Designing a minibinder for a Brasilonema peptidoglycan binding-like domain-containing protein

Target sequence: MTDSLVASATPLSVGTTLAAASTQSAVKVDFIGLNSSLNTKAEVKAIQEALNKVATKAGFKAIQVDGVFGPNTEKAVKKFQEHKGLLSDGKVGKRTVTALEISWKSLPKLAQALGIPSNVA

Starting binder, 75 residues: QISEERFEKIFKKIQKIFRKKLIKIQAKAKSPKELSRLRKILVKEMRKELAKYPELNEEQRDFLVNRFAYLNGMR

The site centres on the target's loop from Gly85 to Gly93 and its flanking helices. The binder's second helix lies along target Glu82 to Ser88, its third helix meets Val27 and Leu114, and its tail follows the loop toward Thr96. All structures and binding outcomes here are computed, not measured.

1. Q: Does asparagine 66 to aspartate raise, lower or preserve predicted binding? A: It roughly preserves it, and the start remains the running best. Binder Asn66, in the third helix, only grazes target Phe31 and Lys91, whereas aspartate forms a salt bridge with Lys91. However, the binder shifts and its Arg75 loses a backbone hydrogen bond to target Arg95, perhaps cancelling the gain.

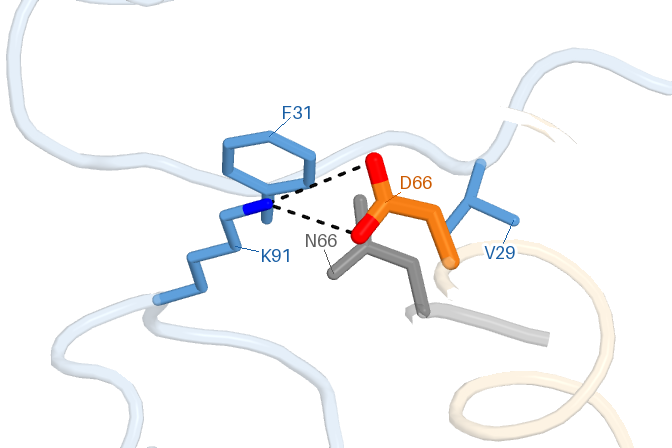
Asparagine 66 to aspartate, with the old side chain gray, the new one orange, and target Val29, Phe31 and Lys91 blue. The close-ups each come from a single predicted structure, whose polar contacts are dashed; the description keeps to bonds found in a majority of the models.

2. Q: Would isoleucine 2 to leucine with glutamine 60 to glutamate give a better binder? A: No, a far worse one is predicted. Both original residues sit by target Gln24, Ile2 bonding through its backbone and Gln60 brushing it. The variant cannot be placed reliably, so its contacts offer no explanation.

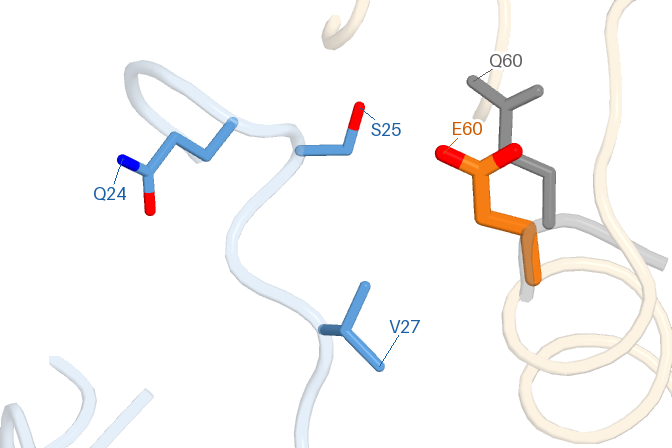
Glutamine 60 to glutamate near target Gln24, Ser25 and Val27.

3. Q: Does serine 36 to glutamate give better affinity than the running best has? A: No, predicted affinity is much poorer. Binder Ser36, in the second helix, nestles against target Glu82 and Gly85 and hydrogen-bonds to the Leu86 backbone. With glutamate, no dependable binding arrangement emerges; a long side chain probably does not fit here.

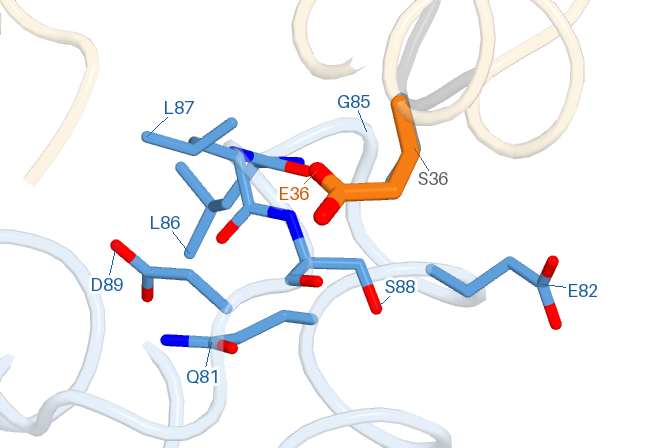
Serine 36 to glutamate, overlaid on the earlier pose, with target Glu82, Gly85 and Leu86.

4. Q: Claim: glutamate 4 to aspartate with arginine 75 to leucine beats the running best. Agree or disagree? A: Disagree; modelled binding is far worse. Binder Glu4 only skims target Ser22 and Gln24, but the terminal Arg75 pairs with Asp89 and bonds backbone to backbone with Gly93, Arg95 and Thr96. Leucine cannot keep that salt bridge, a possible reason the variant's placement becomes uncertain.

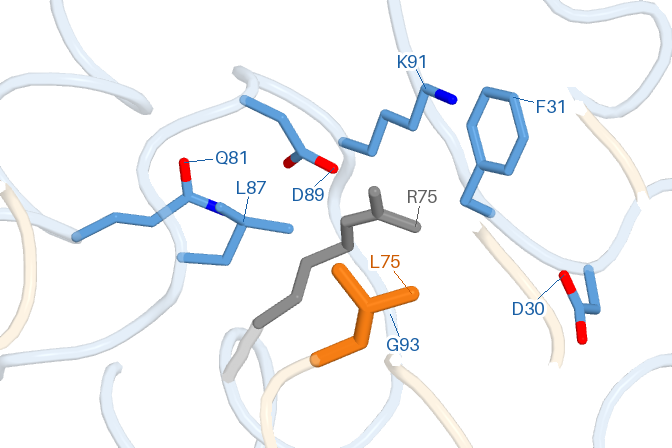
Arginine 75 to leucine beside target Asp89, Lys91 and Gly93.

5. Q: Is tyrosine 70 to phenylalanine with arginine 75 to proline likely to harm binding? A: Yes, severe harm is predicted. Binder Tyr70, resting on target Leu114, loses its hydroxyl, while proline removes both the positive charge and the backbone NH at position 75. No convincing complex results, and either edit could be responsible.

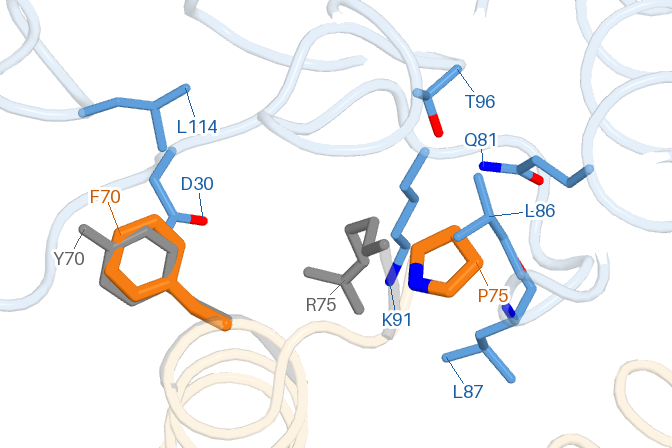
Tyrosine 70 to phenylalanine and arginine 75 to proline, overlaid on the earlier pose, with target Lys91, Thr96 and Leu114.

6. Q: Does serine 36 to glutamate with phenylalanine 63 to glutamine raise, lower or preserve binding? A: It sharply lowers predicted binding. A polar side chain replaces the binder ring that covers target Val27, and the docking becomes unreliable. Glu36 already does comparable damage alone, so this says little about Phe63.

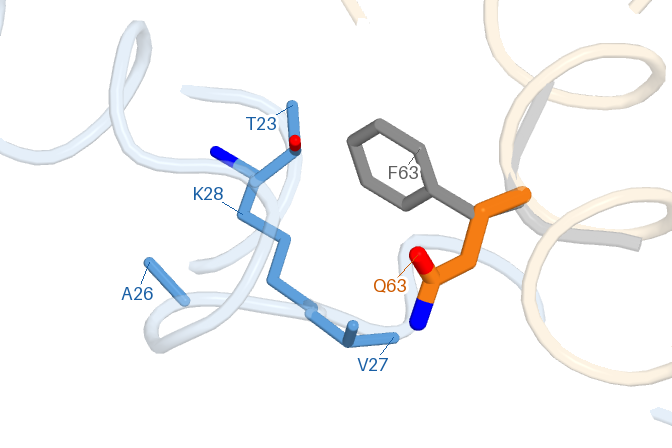
Phenylalanine 63 to glutamine, overlaid on the earlier pose, near target Ala26, Val27 and Lys28.

7. Q: Would ordering glutamate 4 to serine with methionine 74 to tryptophan get me a better binder? A: No, expect a much worse one. Binder Glu4 is peripheral, but Met74 holds target Leu87 through both packing and backbone hydrogen bonding. Tryptophan may crowd that pairing, although paired edits and an unresolved pose leave the cause open.

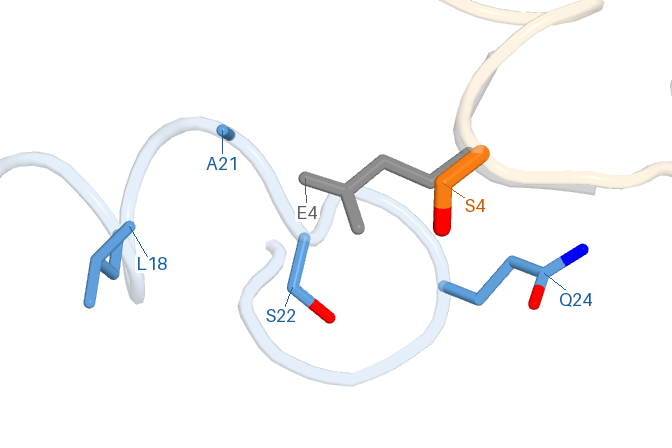
Glutamate 4 to serine, overlaid on the earlier pose, near target Leu18, Ser22 and Gln24.

8. Q: Does isoleucine 2 to asparagine with asparagine 66 to phenylalanine improve affinity? A: No, computed affinity is far poorer. The binder loses a hydrophobic side chain near target Gln24 and gains a bulky one near Phe31 and Lys91. No trustworthy pose remains to show which matters.

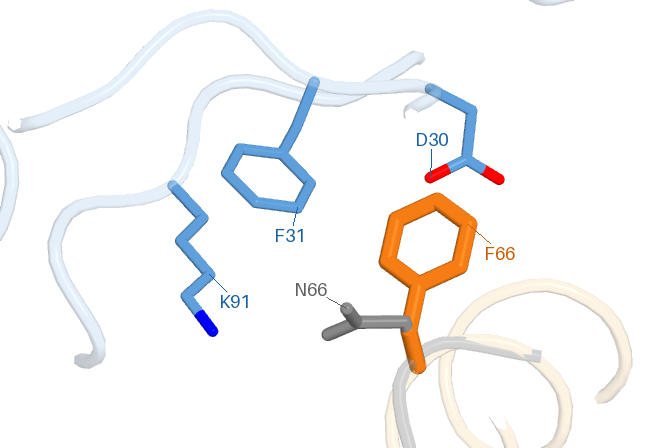
Asparagine 66 to phenylalanine, overlaid on the earlier pose, with target Asp30, Phe31 and Lys91.

9. Q: Claim: glutamate 4 to serine with serine 36 to arginine makes a better binder. Agree or disagree? A: Disagree; it is predicted to bind much worse. The small binder hydroxyl that reaches the target's Leu86 backbone is gone, and the variant finds no clear seat. Variants with either charge at position 36 fare badly, suggesting a size problem, though Ser4 may contribute here.

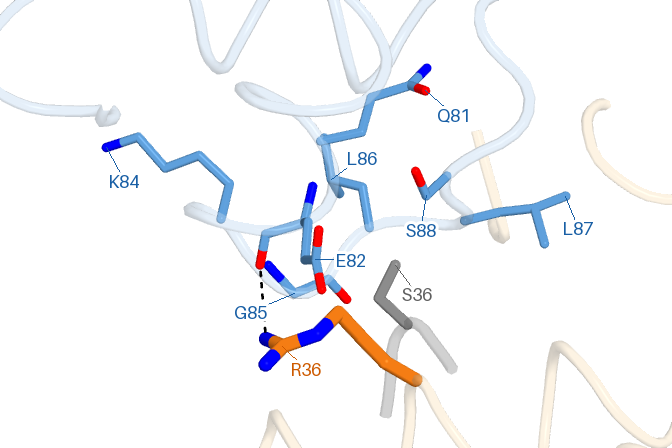
Serine 36 to arginine beside target Glu82, Gly85 and Leu86.

10. Q: Is isoleucine 2 to tyrosine likely to be harmful? A: Yes, predicted binding falls steeply. In the binder's opening loop, the backbone hydrogen bond to target Gln24 gives way to a faint contact with Thr16, and the pose moves. The larger ring may be hard to accommodate in the original arrangement.

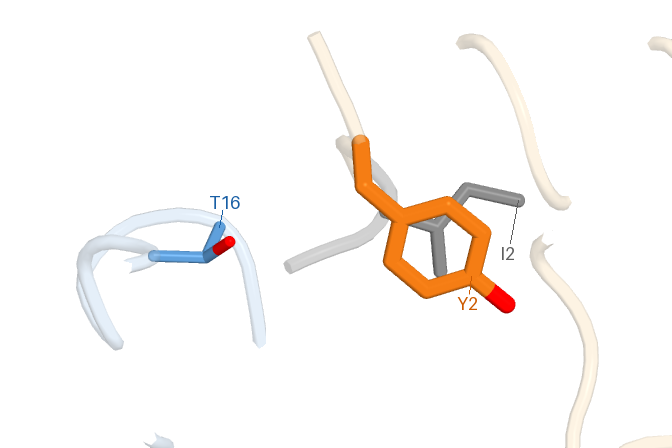
Isoleucine 2 to tyrosine near target Thr16, with the old binder overlaid on the new pose.

11. Q: Does glutamate 4 to leucine with lysine 40 to asparagine raise, lower or preserve binding? A: It raises predicted binding, and both edits enter the running best. Where binder Glu4 hardly engages, leucine settles against target Leu18 and Ala19. Lys40 lies along target Leu87 and Ser88, whereas the shorter asparagine keeps the Ser88 contact and hydrogen-bonds to its backbone. The hydrophobic match, the new bond or both could account for the gain.

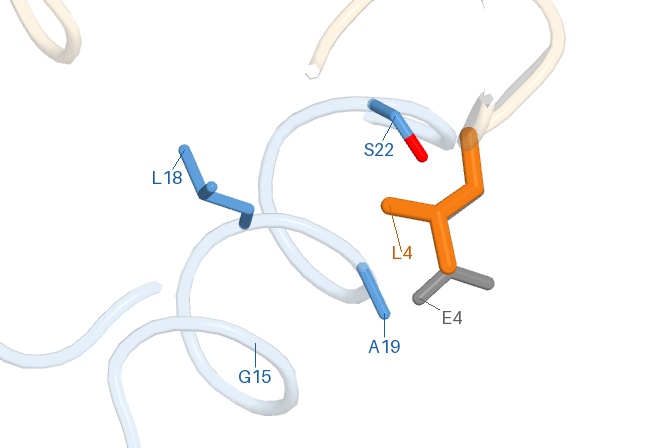
Glutamate 4 to leucine near target Leu18 and Ala19, with the old binder overlaid on the new pose.

12. Q: Would arginine 19 to tyrosine give a better binder? A: No, a roughly equivalent one is predicted, and the edit is not kept. Neither side chain at this first-helix position makes lasting contact with the target, which probably explains the indifference.

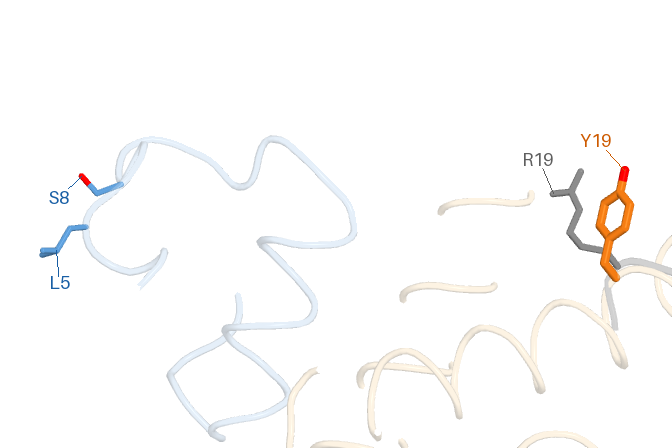
Arginine 19 to tyrosine, with target Leu5 and Ser8.

13. Q: Does arginine 39 to proline with glutamine 60 to arginine give better affinity? A: No, modelled affinity is far poorer. In the running best, binder Arg39 hydrogen-bonds to the backbone of target Gly85, and Gln60 to that of Ala21 and Ser22. Proline cannot donate such a bond and may distort the second helix, but the variant docks too uncertainly to separate the edits.

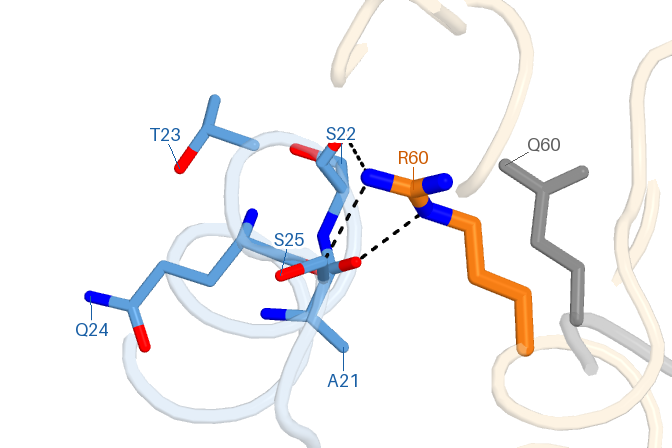
Glutamine 60 to arginine near target Ala21, Ser22 and Gln24.

14. Q: Claim: arginine 39 to lysine improves on the running best. Agree or disagree? A: Agree, predicted binding is better, and Lys39 is carried forward. Lysine keeps arginine's bond to the target's Gly85 backbone and its contact with Leu87, and also leans on Leu86. Its slimmer tip may fit more closely along the loop.

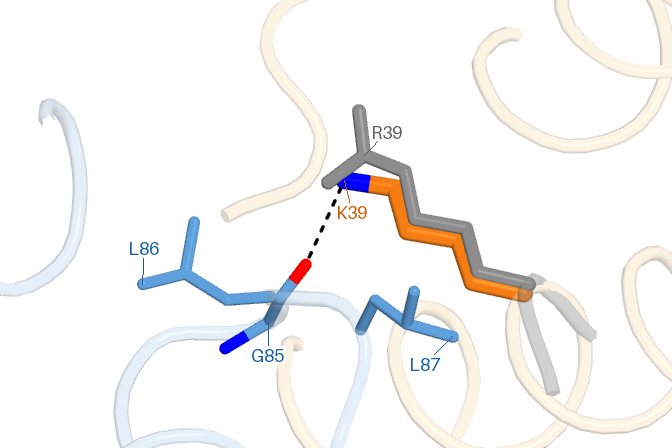
Arginine 39 to lysine beside target Gly85, Leu86 and Leu87.

15. Q: Is leucine 35 to phenylalanine with tyrosine 70 to isoleucine likely to hurt binding? A: Yes, a large loss is predicted. Binder position 35 meets target Gly85 either way. Tyr70, however, now both touches target Leu114 and bonds to its backbone, while isoleucine sits against Asp30 in a shifted pose. Losing tyrosine's reach and hydroxyl is a plausible cause, though not an isolated one.

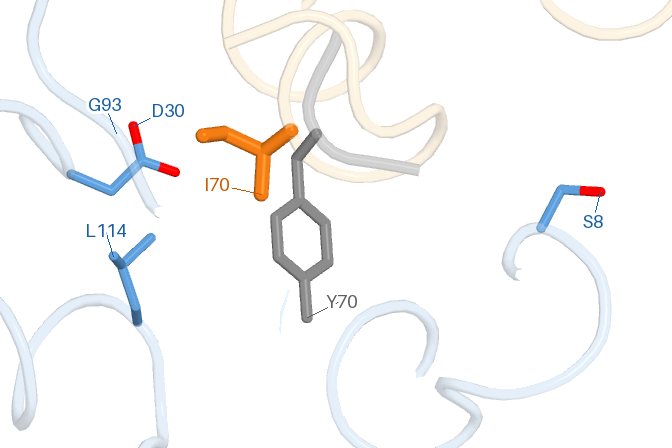
Tyrosine 70 to isoleucine, with target Asp30 and Leu114.

16. Q: Does valine 43 to proline with arginine 75 to alanine raise, lower or preserve binding? A: It greatly lowers computed binding. Binder Pro43 retains valine's contact with target Leu87 but may strain the helix. Ala75 merely brushes target Lys94 and Arg95, giving up the Asp89 salt bridge and the bonds to Gly93, Arg95 and Thr96. Binder Tyr70 also loses its bond to target Leu114.

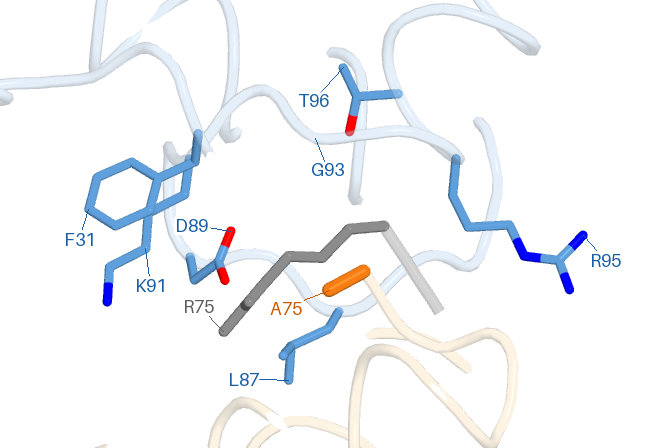
Arginine 75 to alanine among target Asp89, Gly93, Arg95 and Thr96.

17. Q: Would ordering leucine 64 to glutamate with arginine 75 to lysine get me a better binder? A: No, the prediction is far worse. Binder position 64 loses its light touch on target Leu18. Lys75 still pairs with target Asp89 but drops arginine's backbone bonds. As the binder shifts, its Gly73 gains a bond to target Arg95, while its Lys39 leaves Leu86 and its Tyr70 stops bonding to Leu114. Charge alone may be insufficient at position 75, though Glu64 could share the blame.

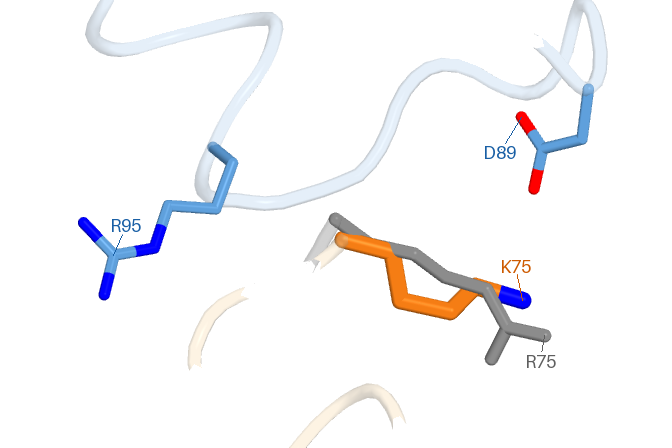
Arginine 75 to lysine near target Asp89 and Arg95, with the old binder overlaid on the new pose.

18. Q: Does asparagine 40 to glutamine with asparagine 66 to phenylalanine improve affinity? A: No, expected affinity is much poorer. Binder Gln40 loses asparagine's hold on target Ser88. Position 66 leaves target Asp30, Phe31 and Lys91 to lie against Arg95 and Thr98 in a different binding arrangement. Either enlarged side chain might drive the move.

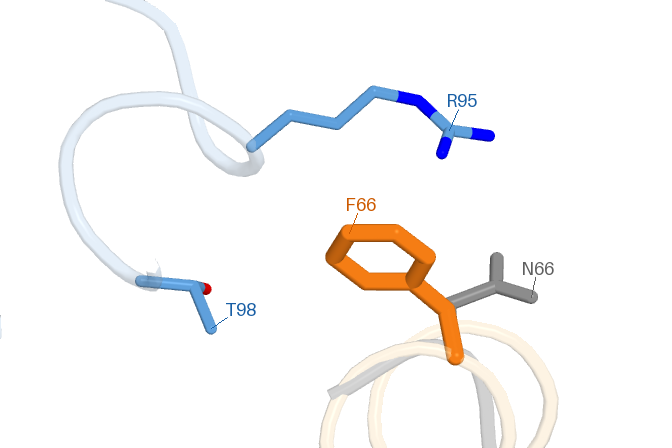
Asparagine 66 to phenylalanine near target Arg95 and Thr98, with the old binder overlaid on the new pose.

19. Q: Claim: asparagine 66 to aspartate with glycine 73 to glutamate beats the running best. Agree or disagree? A: Agree, it is predicted to bind better, and both edits are kept. Glancing contacts become salt bridges: binder Asp66 with target Lys91, and Glu73, in the tail, with Lys94 and Arg95. The pose adjusts, bringing binder Pro32 against target Lys84 but costing the hydrogen bonds from Tyr70 to Leu114 and from Arg75 to Arg95. Asp66 alone changes little in the starting design, so Glu73 or the combination probably supplies the gain.

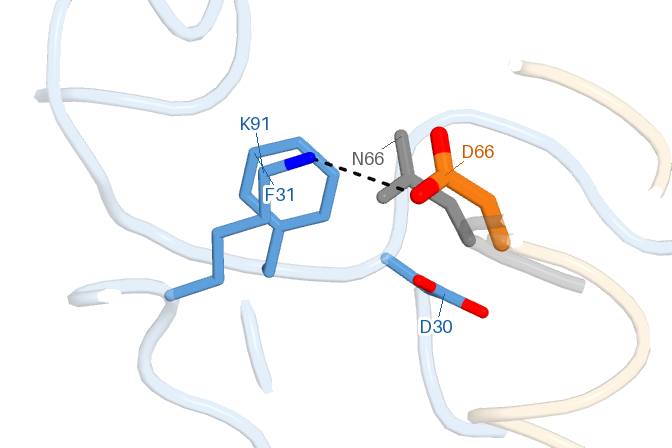
Asparagine 66 to aspartate beside target Asp30, Phe31 and Lys91.

Variant 19 is the overall best, with far better predicted binding than the start. It carries glutamate 4 to leucine, arginine 39 to lysine, lysine 40 to asparagine, asparagine 66 to aspartate and glycine 73 to glutamate.

Final sequence: QISLERFEKIFKKIQKIFRKKLIKIQAKAKSPKELSRLKNILVKEMRKELAKYPELNEEQRDFLVDRFAYLNEMR

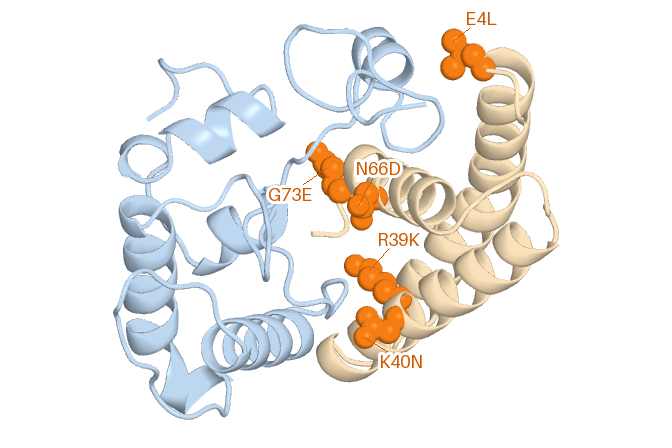
The final complex, with the target pale blue, the binder pale orange and side chains that differ from the start as orange spheres.

The predictions favor a binder that fits closely against the exposed backbone of target Gly85 to Ser88. On the binder's second helix, that means a small serine at 36, lysine over arginine at 39, a short amide at 40 and valine at 43 against target Leu87. In the tail, they favor keeping Met74 and Arg75, which pair with the target's backbone while the arginine meets Asp89. Acidic side chains at binder positions 66 and 73 together complement target Lys91, Lys94 and Arg95.

Around this core, the favored design keeps aromatic Phe63 and Tyr70 against target Val27 and Leu114. Its first helix offers hydrophobic residues: Leu4 arrives in an improved variant, although Phe7 is what covers target Leu18 in the final complex. The clearest things to avoid are glutamate at 36 and tyrosine at 2, each predicted to be very damaging alone. On the weaker evidence of paired edits, the predictions also disfavor replacing Arg75, putting proline in the second helix, and placing bulky side chains at 36, 66 or 74.